# Substitutions in a nanobody directed at a phage gp6-like head-tail connector protein

The target is a phage gp6-like head-tail connector protein from Bacilli, or possibly one domain of it.

Target sequence: MAEFITASELADELHIDQTPEELATLGALIKDASAIVRGSISPDLTEADALVKAPEQFNRLVGSVATSLYYDRALTNGFSHGQMIILQQITGIVKGGA

Starting nanobody (VHH), numbered sequentially along the chain: QVQLQESGGGLVQAGGSLRLSCAVSGITDNNYINYWYRQAPGKQRELVAIITNSNRKFYADSAKGRFTISRDNTKNTVYLQMDNLKPEDTAVYYCNAADSLGSYWGQGTQVTVSS

Predicted starting complex, target first:
Amino acid sequence: MAEFITASELADELHIDQTPEELATLGALIKDASAIVRGSISPDLTEADALVKAPEQFNRLVGSVATSLYYDRALTNGFSHGQMIILQQITGIVKGGA
Amino acid sequence: QVQLQESGGGLVQAGGSLRLSCAVSGITDNNYINYWYRQAPGKQRELVAIITNSNRKFYADSAKGRFTISRDNTKNTVYLQMDNLKPEDTAVYYCNAADSLGSYWGQGTQVTVSS
Repeated sequence: MAEFITASELADELHIDQTPEELATLGALIKDASAIVRGSISPDLTEADALVKAPEQFNRLVGSVATSLYYDRALTNGFSHGQMIILQQITGIVKGGA
Repeated sequence: QVQLQESGGGLVQAGGSLRLSCAVSGITDNNYINYWYRQAPGKQRELVAIITNSNRKFYADSAKGRFTISRDNTKNTVYLQMDNLKPEDTAVYYCNAADSLGSYWGQGTQVTVSS
């Protein structure tokens, strides 16, 4: 089972210094991104369920959305085209499996 | 016991405005996320807006630019300000609050937008 993306992993990907302040910020953004992604698919989708059903896609999308939140806190343009594709993939996996 | 109560729905003409309220009680974790969903007859429930614990806001494309989500933590109340309403916005609007263990729903409030 793939583990959920961490603040340290995201900081490494973005080349952000891993100060306590930056790690706390990234951790909060990862939680926000998870809520936005899950709420966009189904209000009842838990983080644990998403990690079981679509671990790679969920981690990739959460990381991408958290990155967007780091640089554009309002998500002014909503999901990007690439984010929407991954969101649709997760939606199909979660809702296609009964 | 977590309870959510929506209010503020009603009948409004196209172009008009409504402000929905969602009173939240019984949540012991100050770190919760609030959502607004809506469901039109014969359609699936769809996301309208999210306000996260850190006060970040997200809007579905259908709501962007017209709707504003906000939260008043001193009143434990979440709001949805709906401006420039269209007949397509006619639906039952549901408030949702979520923590790490699950989510809680209100009963819904009807919004009807006439042309």

All structures and outcomes described here are computational predictions, and none comes from an assay.

Trial 1. T52F in CDR2, together with N96F in CDR3, is predicted to impair binding severely. In the starting design, binder Thr52 lies against target Asp32 and hydrogen-bonds to it, while Asn96 only grazes target Pro43. The variant yields no reliable model of the complex. Phenylalanine cannot supply the threonine's hydrogen bond, but either substitution could be responsible. The starting design remains the incumbent.

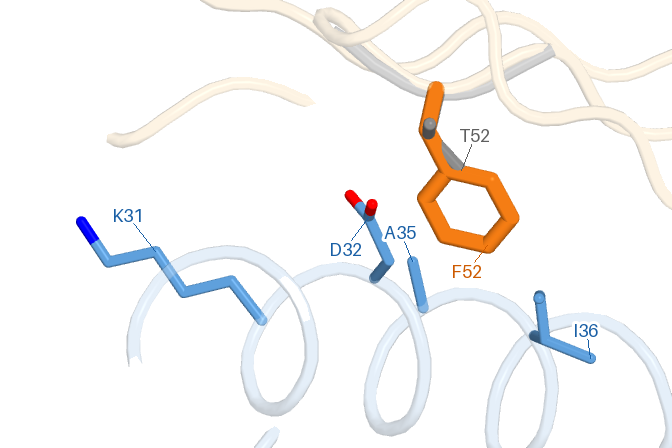
T52F, laid onto the earlier design's pose near target Lys31, Asp32, Ala35 and Ile36, with the old side chain gray, the new one orange and target residues blue. In every panel, a dashed line is a polar contact in that particular model; only those that persist from model to model count as bonds in the text.

Trial 2. With S54Y and F58Y, both in CDR2, predicted binding is essentially unchanged. Binder Ser54 hydrogen-bonds to target Asp32, whereas Tyr54 rests against Ala28 and Lys31. Tyr58 keeps the contacts of Phe58 with target Ile36 and Leu75 but loses Gly78 and Phe79. Elsewhere, binder Tyr35 and Asn96 settle against target Pro43, and Arg56 against Asp32. Gains and losses may cancel, and the pair is not retained.

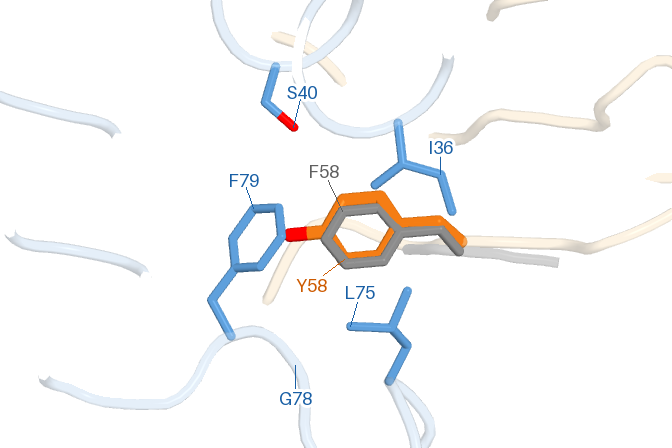
F58Y with target Ile36, Ser40, Leu75, Gly78 and Phe79.

Trial 3. The CDR2 pair T52N and R56H is computed to be strongly unfavorable. In the incumbent, Thr52 bonds to target Asp32, and Arg56 touches target Leu69 close to the like charge of Arg73. The variant cannot be placed on the target with confidence. Asparagine is polar but differs from threonine in shape and reach, which may matter, although its effect cannot be separated from that of the histidine.

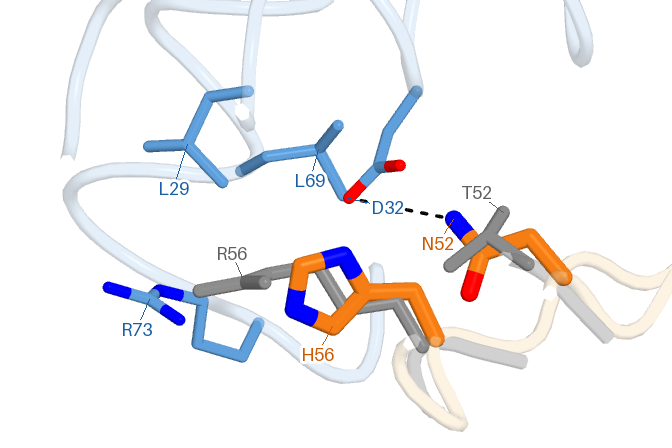
R56H and T52N with target Leu29, Asp32, Leu69 and Arg73.

Trial 4. S100D in CDR3 is predicted to be neutral. Binder Ser100 has no persistent contact with the target, and Asp100 only brushes target Lys31. The charges are complementary, but so marginal an approach seems to add little. The incumbent stands.

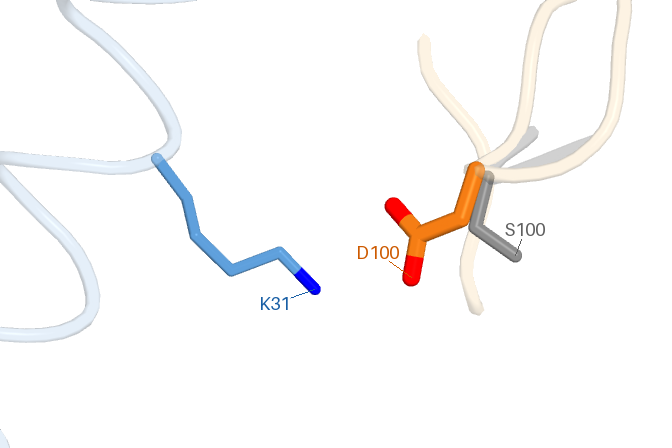
S100D with target Lys31.

Trial 5. I33R in CDR1 is predicted to be highly deleterious. Binder Ile33 makes a nonpolar contact with Ala35 on a target helix, and with arginine no dependable binding arrangement emerges. A long, positive side chain is plausibly a poor match for an alanine flanked along the helix by Lys31 and Arg38.

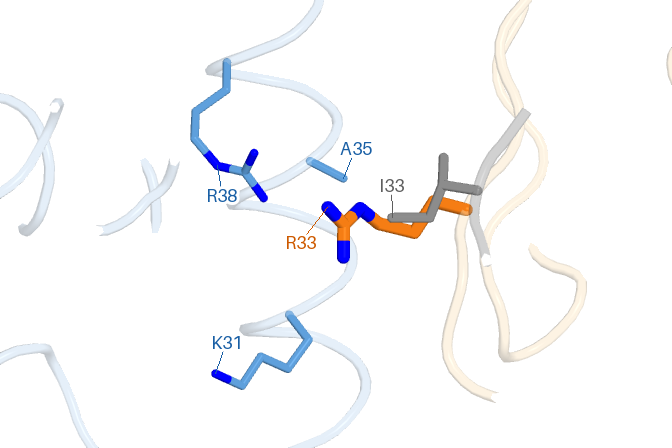
I33R with target Lys31, Ala35 and Arg38.

Trial 6. S54I alone sharply reduces predicted binding. It removes the CDR2 hydroxyl that bonds to target Asp32, and the position of the binder becomes uncertain. Loss of that bond may not be the whole explanation, since Tyr54 also lacks it in the neutral pair of trial 2. The branched, nonpolar shape of isoleucine may fit this site particularly badly.

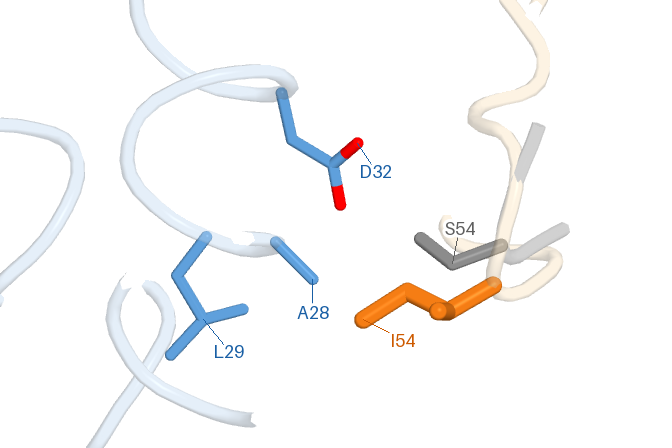
S54I with target Ala28, Leu29 and Asp32.

Trial 7. R56V in CDR2 is predicted to improve binding. Binder Arg56 touches target Leu69 but holds its positive charge near Arg73, while the compact Val56 lies against target Asp32. Relief of charge repulsion is a likely source of the gain, with valine still offering a surface for close contact. This variant becomes the incumbent.

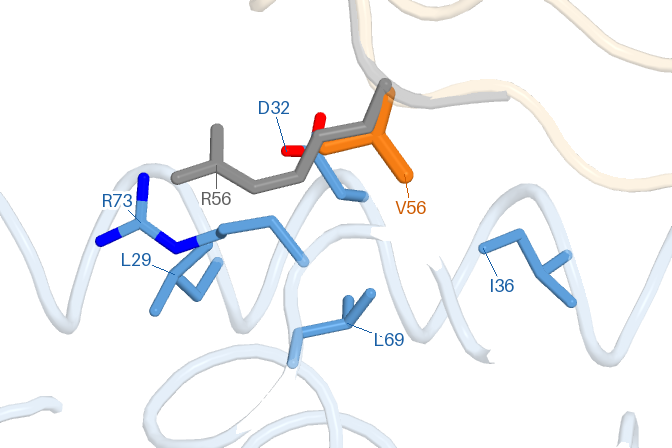
R56V with target Leu29, Asp32, Ile36, Leu69 and Arg73.

Trial 8. S54I, now on the Val56 background, is again computed to be strongly unfavorable. The bond from binder Ser54 to target Asp32 is removed, and no trustworthy complex is obtained. The poor fit of isoleucine therefore does not appear to depend on having arginine at binder position 56.

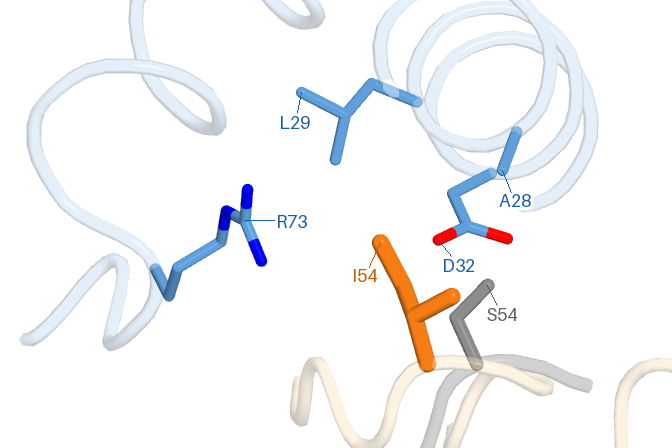
S54I with target Ala28, Leu29, Asp32 and Arg73.

Trial 9. T52S is predicted to be harmful. Like Thr52, binder Ser52 touches target Asp32 and hydrogen-bonds to it, and binder Lys64 gains a bond to the backbone of target Thr76. These contacts do not account for the decline. The methyl group of threonine may fill space or help to orient the hydroxyl, and Thr52 is kept.

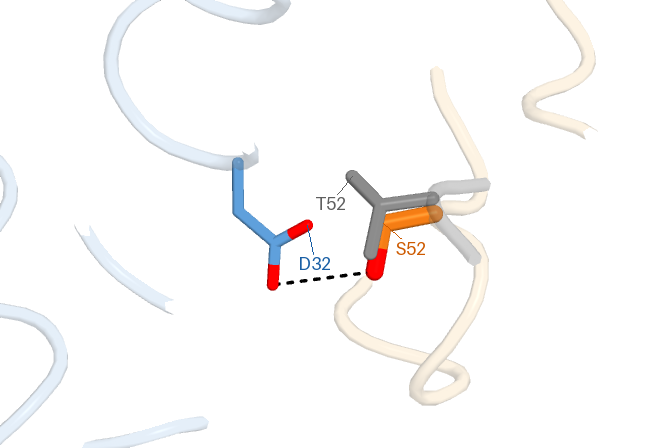
T52S with target Asp32.

Trial 10. With T52K, predicted binding is greatly reduced. Lysine could in principle pair with target Asp32, the hydrogen-bond partner of Thr52, yet the variant finds no convincing orientation on the target. Together with the serine result, this suggests that the site calls for the particular size and shape of threonine, and that opposite charge is not enough.

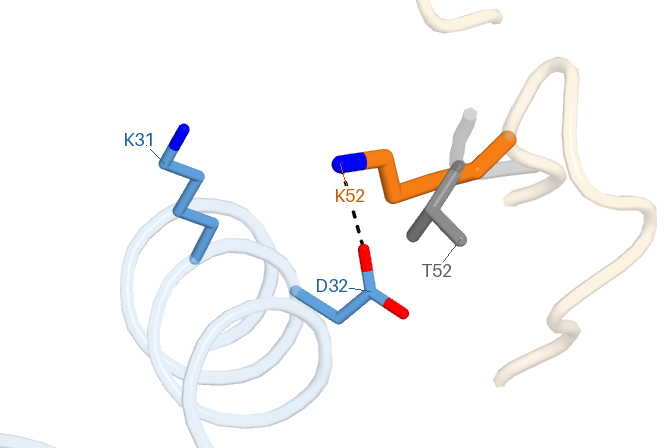
T52K with target Lys31 and Asp32.

Trial 11. S100D, tried on the Val56 background, leaves predicted binding about the same. Here binder Ser100 skims target Thr46 and Glu47, and Asp100 skims only Thr46. Neither side chain is firmly engaged, which fits the lack of effect, and the substitution is not adopted.

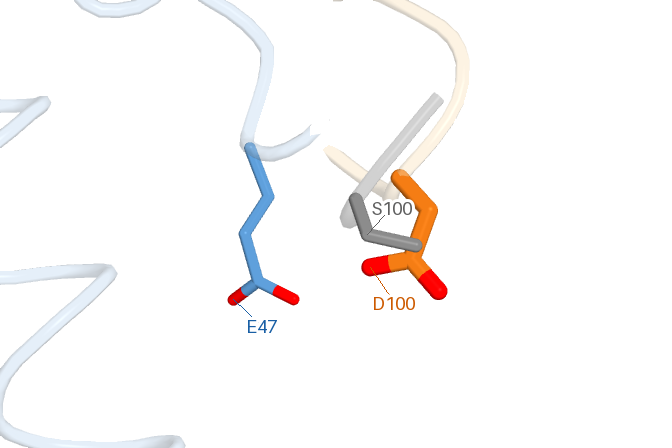
S100D with target Glu47.

Trial 12. A98E in CDR3 is predicted to be beneficial. Binder Ala98 makes no lasting contact, whereas Glu98 reaches target Arg38 and forms a salt bridge. The longer, acidic side chain appears to add a charge pair at a position that had no interaction to lose. The design carrying Val56 and Glu98 is the new incumbent.

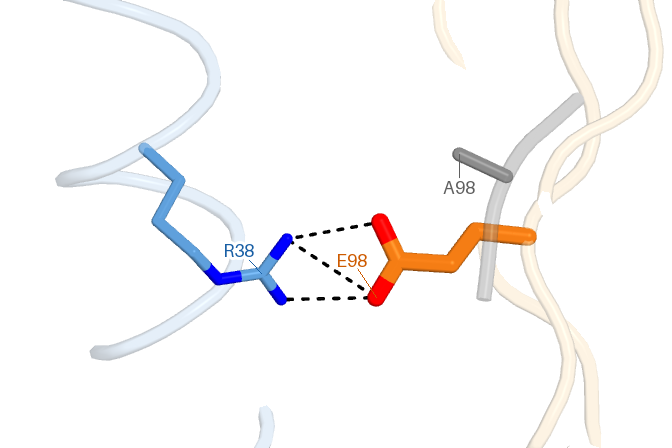
A98E with target Arg38.

Trial 13. E98F is predicted to impair binding greatly. The salt bridge to target Arg38 disappears, and Phe98 lies against target Asp44 and Thr46 instead. Binder Tyr35 also recovers a hydrogen bond to the backbone of target Ala35, present in the starting design. An aromatic ring against these polar residues seems a poor exchange for the charge pair.

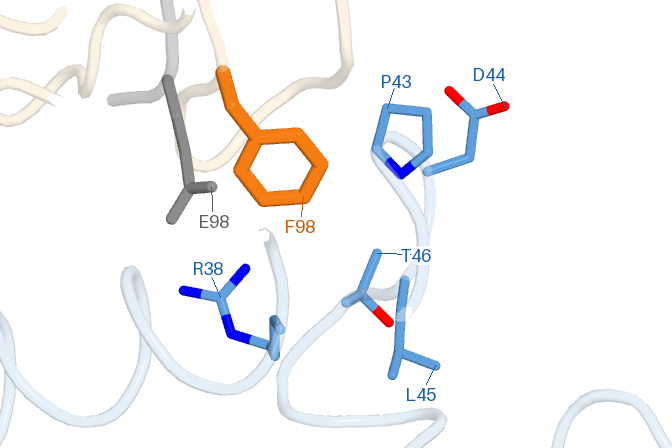
E98F with target Arg38, Pro43, Asp44, Leu45 and Thr46.

Trial 14. Combining I33S in CDR1 with V56S in CDR2 is computed to be unfavorable. Ser33 keeps only a faint version of the contact between Ile33 and target Ala35. Val56, which in the incumbent touches target Asp32, Leu69 and Arg73, gives way to a serine that meets only Asp32 and hydrogen-bonds to it. The added bond apparently fails to offset the lost nonpolar surface, though the share of each substitution is unknown.

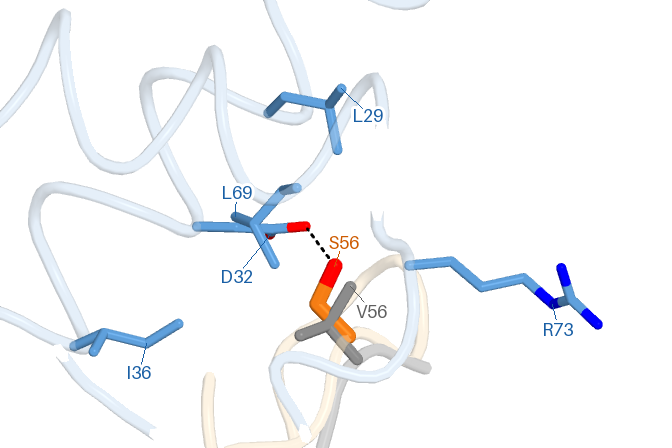
V56S with target Leu29, Asp32, Ile36, Leu69 and Arg73.

Trial 15. S54H with F58M is predicted to be very harmful. Binder His54 preserves the hydrogen bond to target Asp32 and lies against both that residue and Ala28. Met58 keeps the contacts of Phe58 with target Ile36 and Phe79 but loses Leu75, while binder Tyr35 bonds to the backbone of target Ala35. Poorer coverage of the hydrophobic patch by a flexible chain may contribute, but the contacts do not fully explain so large a decline.

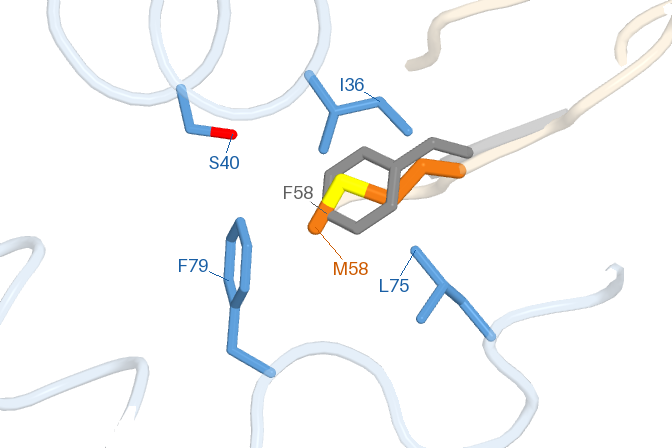
F58M with target Ile36, Ser40, Leu75 and Phe79.

Trial 16. E98W reduces predicted binding. Like phenylalanine, binder Trp98 trades the salt bridge with target Arg38 for contact with Asp44 and Thr46, and framework Leu47 also loses touch with target Gly39. Both aromatic variants point to the value of the acidic group, although the contacts leave unclear why tryptophan costs less. Glu98 stays.

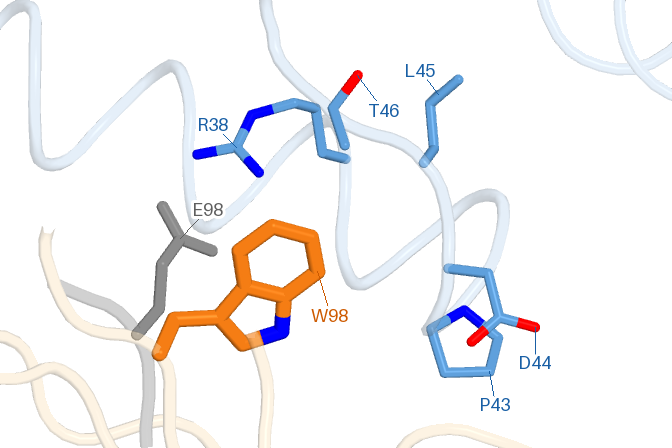
E98W with target Arg38, Pro43, Asp44, Leu45 and Thr46.

Trial 17. S54W with F58Y is predicted to be strongly deleterious. Binder Trp54 rests against target Ala28 without the bond to Asp32, and Tyr58 retains target Ile36 and Phe79 but not Leu75. Target Gly39 loses both its contact with binder Tyr35 and its backbone hydrogen bond with binder Tyr37, suggesting a wider shift. F58Y also occurs in the neutral pair of trial 2, which casts suspicion on the tryptophan, but the backgrounds differ and neither substitution is isolated.

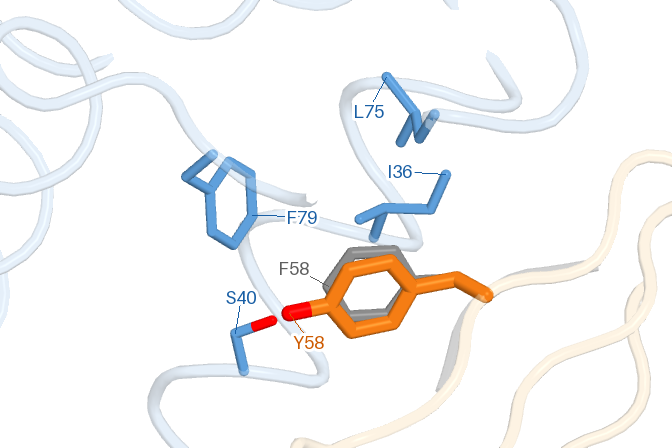
F58Y with target Ile36, Ser40, Leu75 and Phe79.

Trial 18. F58N alone is computed to be highly unfavorable. Binder Phe58 spans target Ile36, Leu75 and Phe79, whereas Asn58 reaches only Ile36. A small polar amide probably leaves much of this hydrophobic patch uncovered. With no accompanying substitution, this is the clearest evidence that position 58 benefits from a large nonpolar ring.

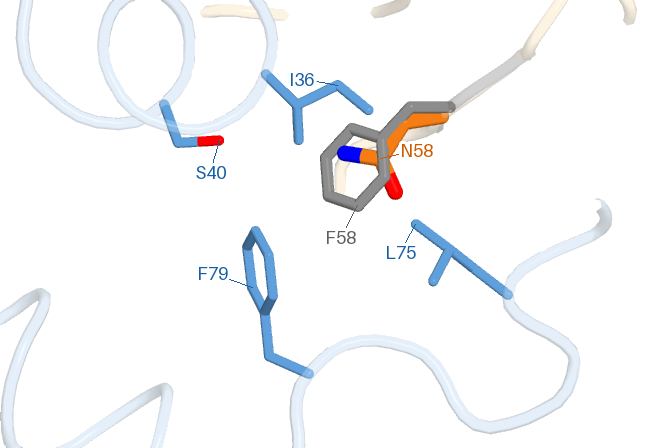
F58N with target Ile36, Ser40, Leu75 and Phe79.

Trial 19. With Y35S in CDR1 and S100D in CDR3, predicted binding is improved. Binder Tyr35 lies against target Ala35 and Gly39, while Ser35 makes no sustained contact. Asp100 forms a salt bridge with target Lys31, where Ser100 has no steady partner. Binder Gln44 gains a hydrogen bond to target Lys95, and Ser54 gains a backbone hydrogen bond with target Arg73. Binder Tyr37 exchanges its bond to the Gly39 backbone for close contact with that residue, and Leu47 loses target Ser40. Because S100D alone is neutral on earlier backgrounds, removing the tyrosine may let the binder reseat so that Asp100 can engage. Neither substitution is tested alone on this background, and both are carried forward.

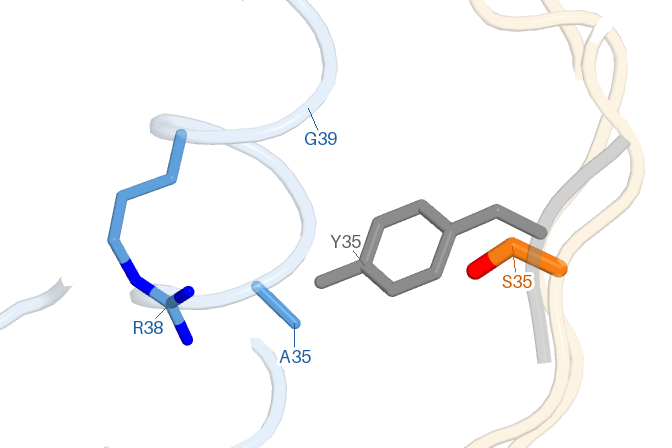
Y35S with target Ala35, Arg38 and Gly39.

The best design overall is that of trial 19, carrying Y35S, R56V, A98E and S100D. Its predicted binding is greatly improved over the start, and its interface is modelled with confidence.

Final sequence: QVQLQESGGGLVQAGGSLRLSCAVSGITDNNYINSWYRQAPGKQRELVAIITNSNVKFYADSAKGRFTISRDNTKNTVYLQMDNLKPEDTAVYYCNAEDDLGSYWGQGTQVTVSS

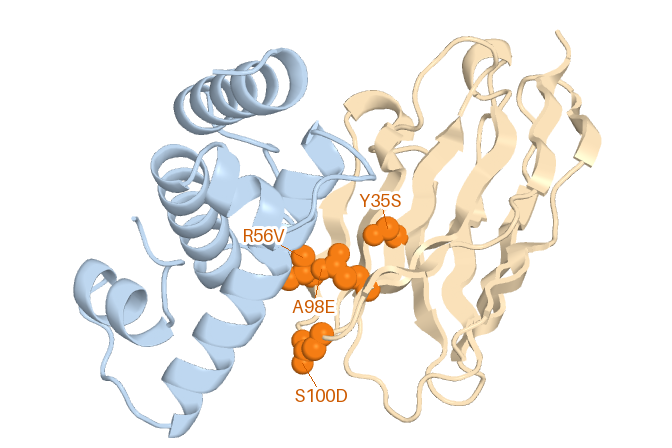
The whole final complex, with the target pale blue, the binder pale orange and the side chains that differ from the start as orange spheres.

Against this target, the predictions favor a binder that combines short hydroxyl side chains, nonpolar cover and well-placed acids. Target Asp32 is best served by binder Thr52 and Ser54, and even serine is an inferior replacement at position 52. The hydrophobic patch of Ile36, Leu75 and Phe79 favors the aromatic Phe58, with Ile50 also touching Ile36. Compact nonpolar residues suit target Ala35 and Leu69, which meet binder Ile33 and Val56, respectively.

The target's basic residues favor acidic partners in CDR3: Glu98 for Arg38, and Asp100 for Lys31, the latter predicted to be helpful only in combination with a small Ser35. The framework completes the modelled interface, with Tyr37 and Leu47 at target Gly39, Tyr37, Arg45 and Trp105 at Pro43, and Gln44 bonded to Lys95, although none of these binder positions is varied.

The predictions disfavor arginine at binder position 33 or 56, lysine at 52, isoleucine at 54, a small polar residue at 58 and aromatic rings in place of Glu98. They also caution that an added contact or hydrogen bond may not repay the loss of a well-fitted side chain.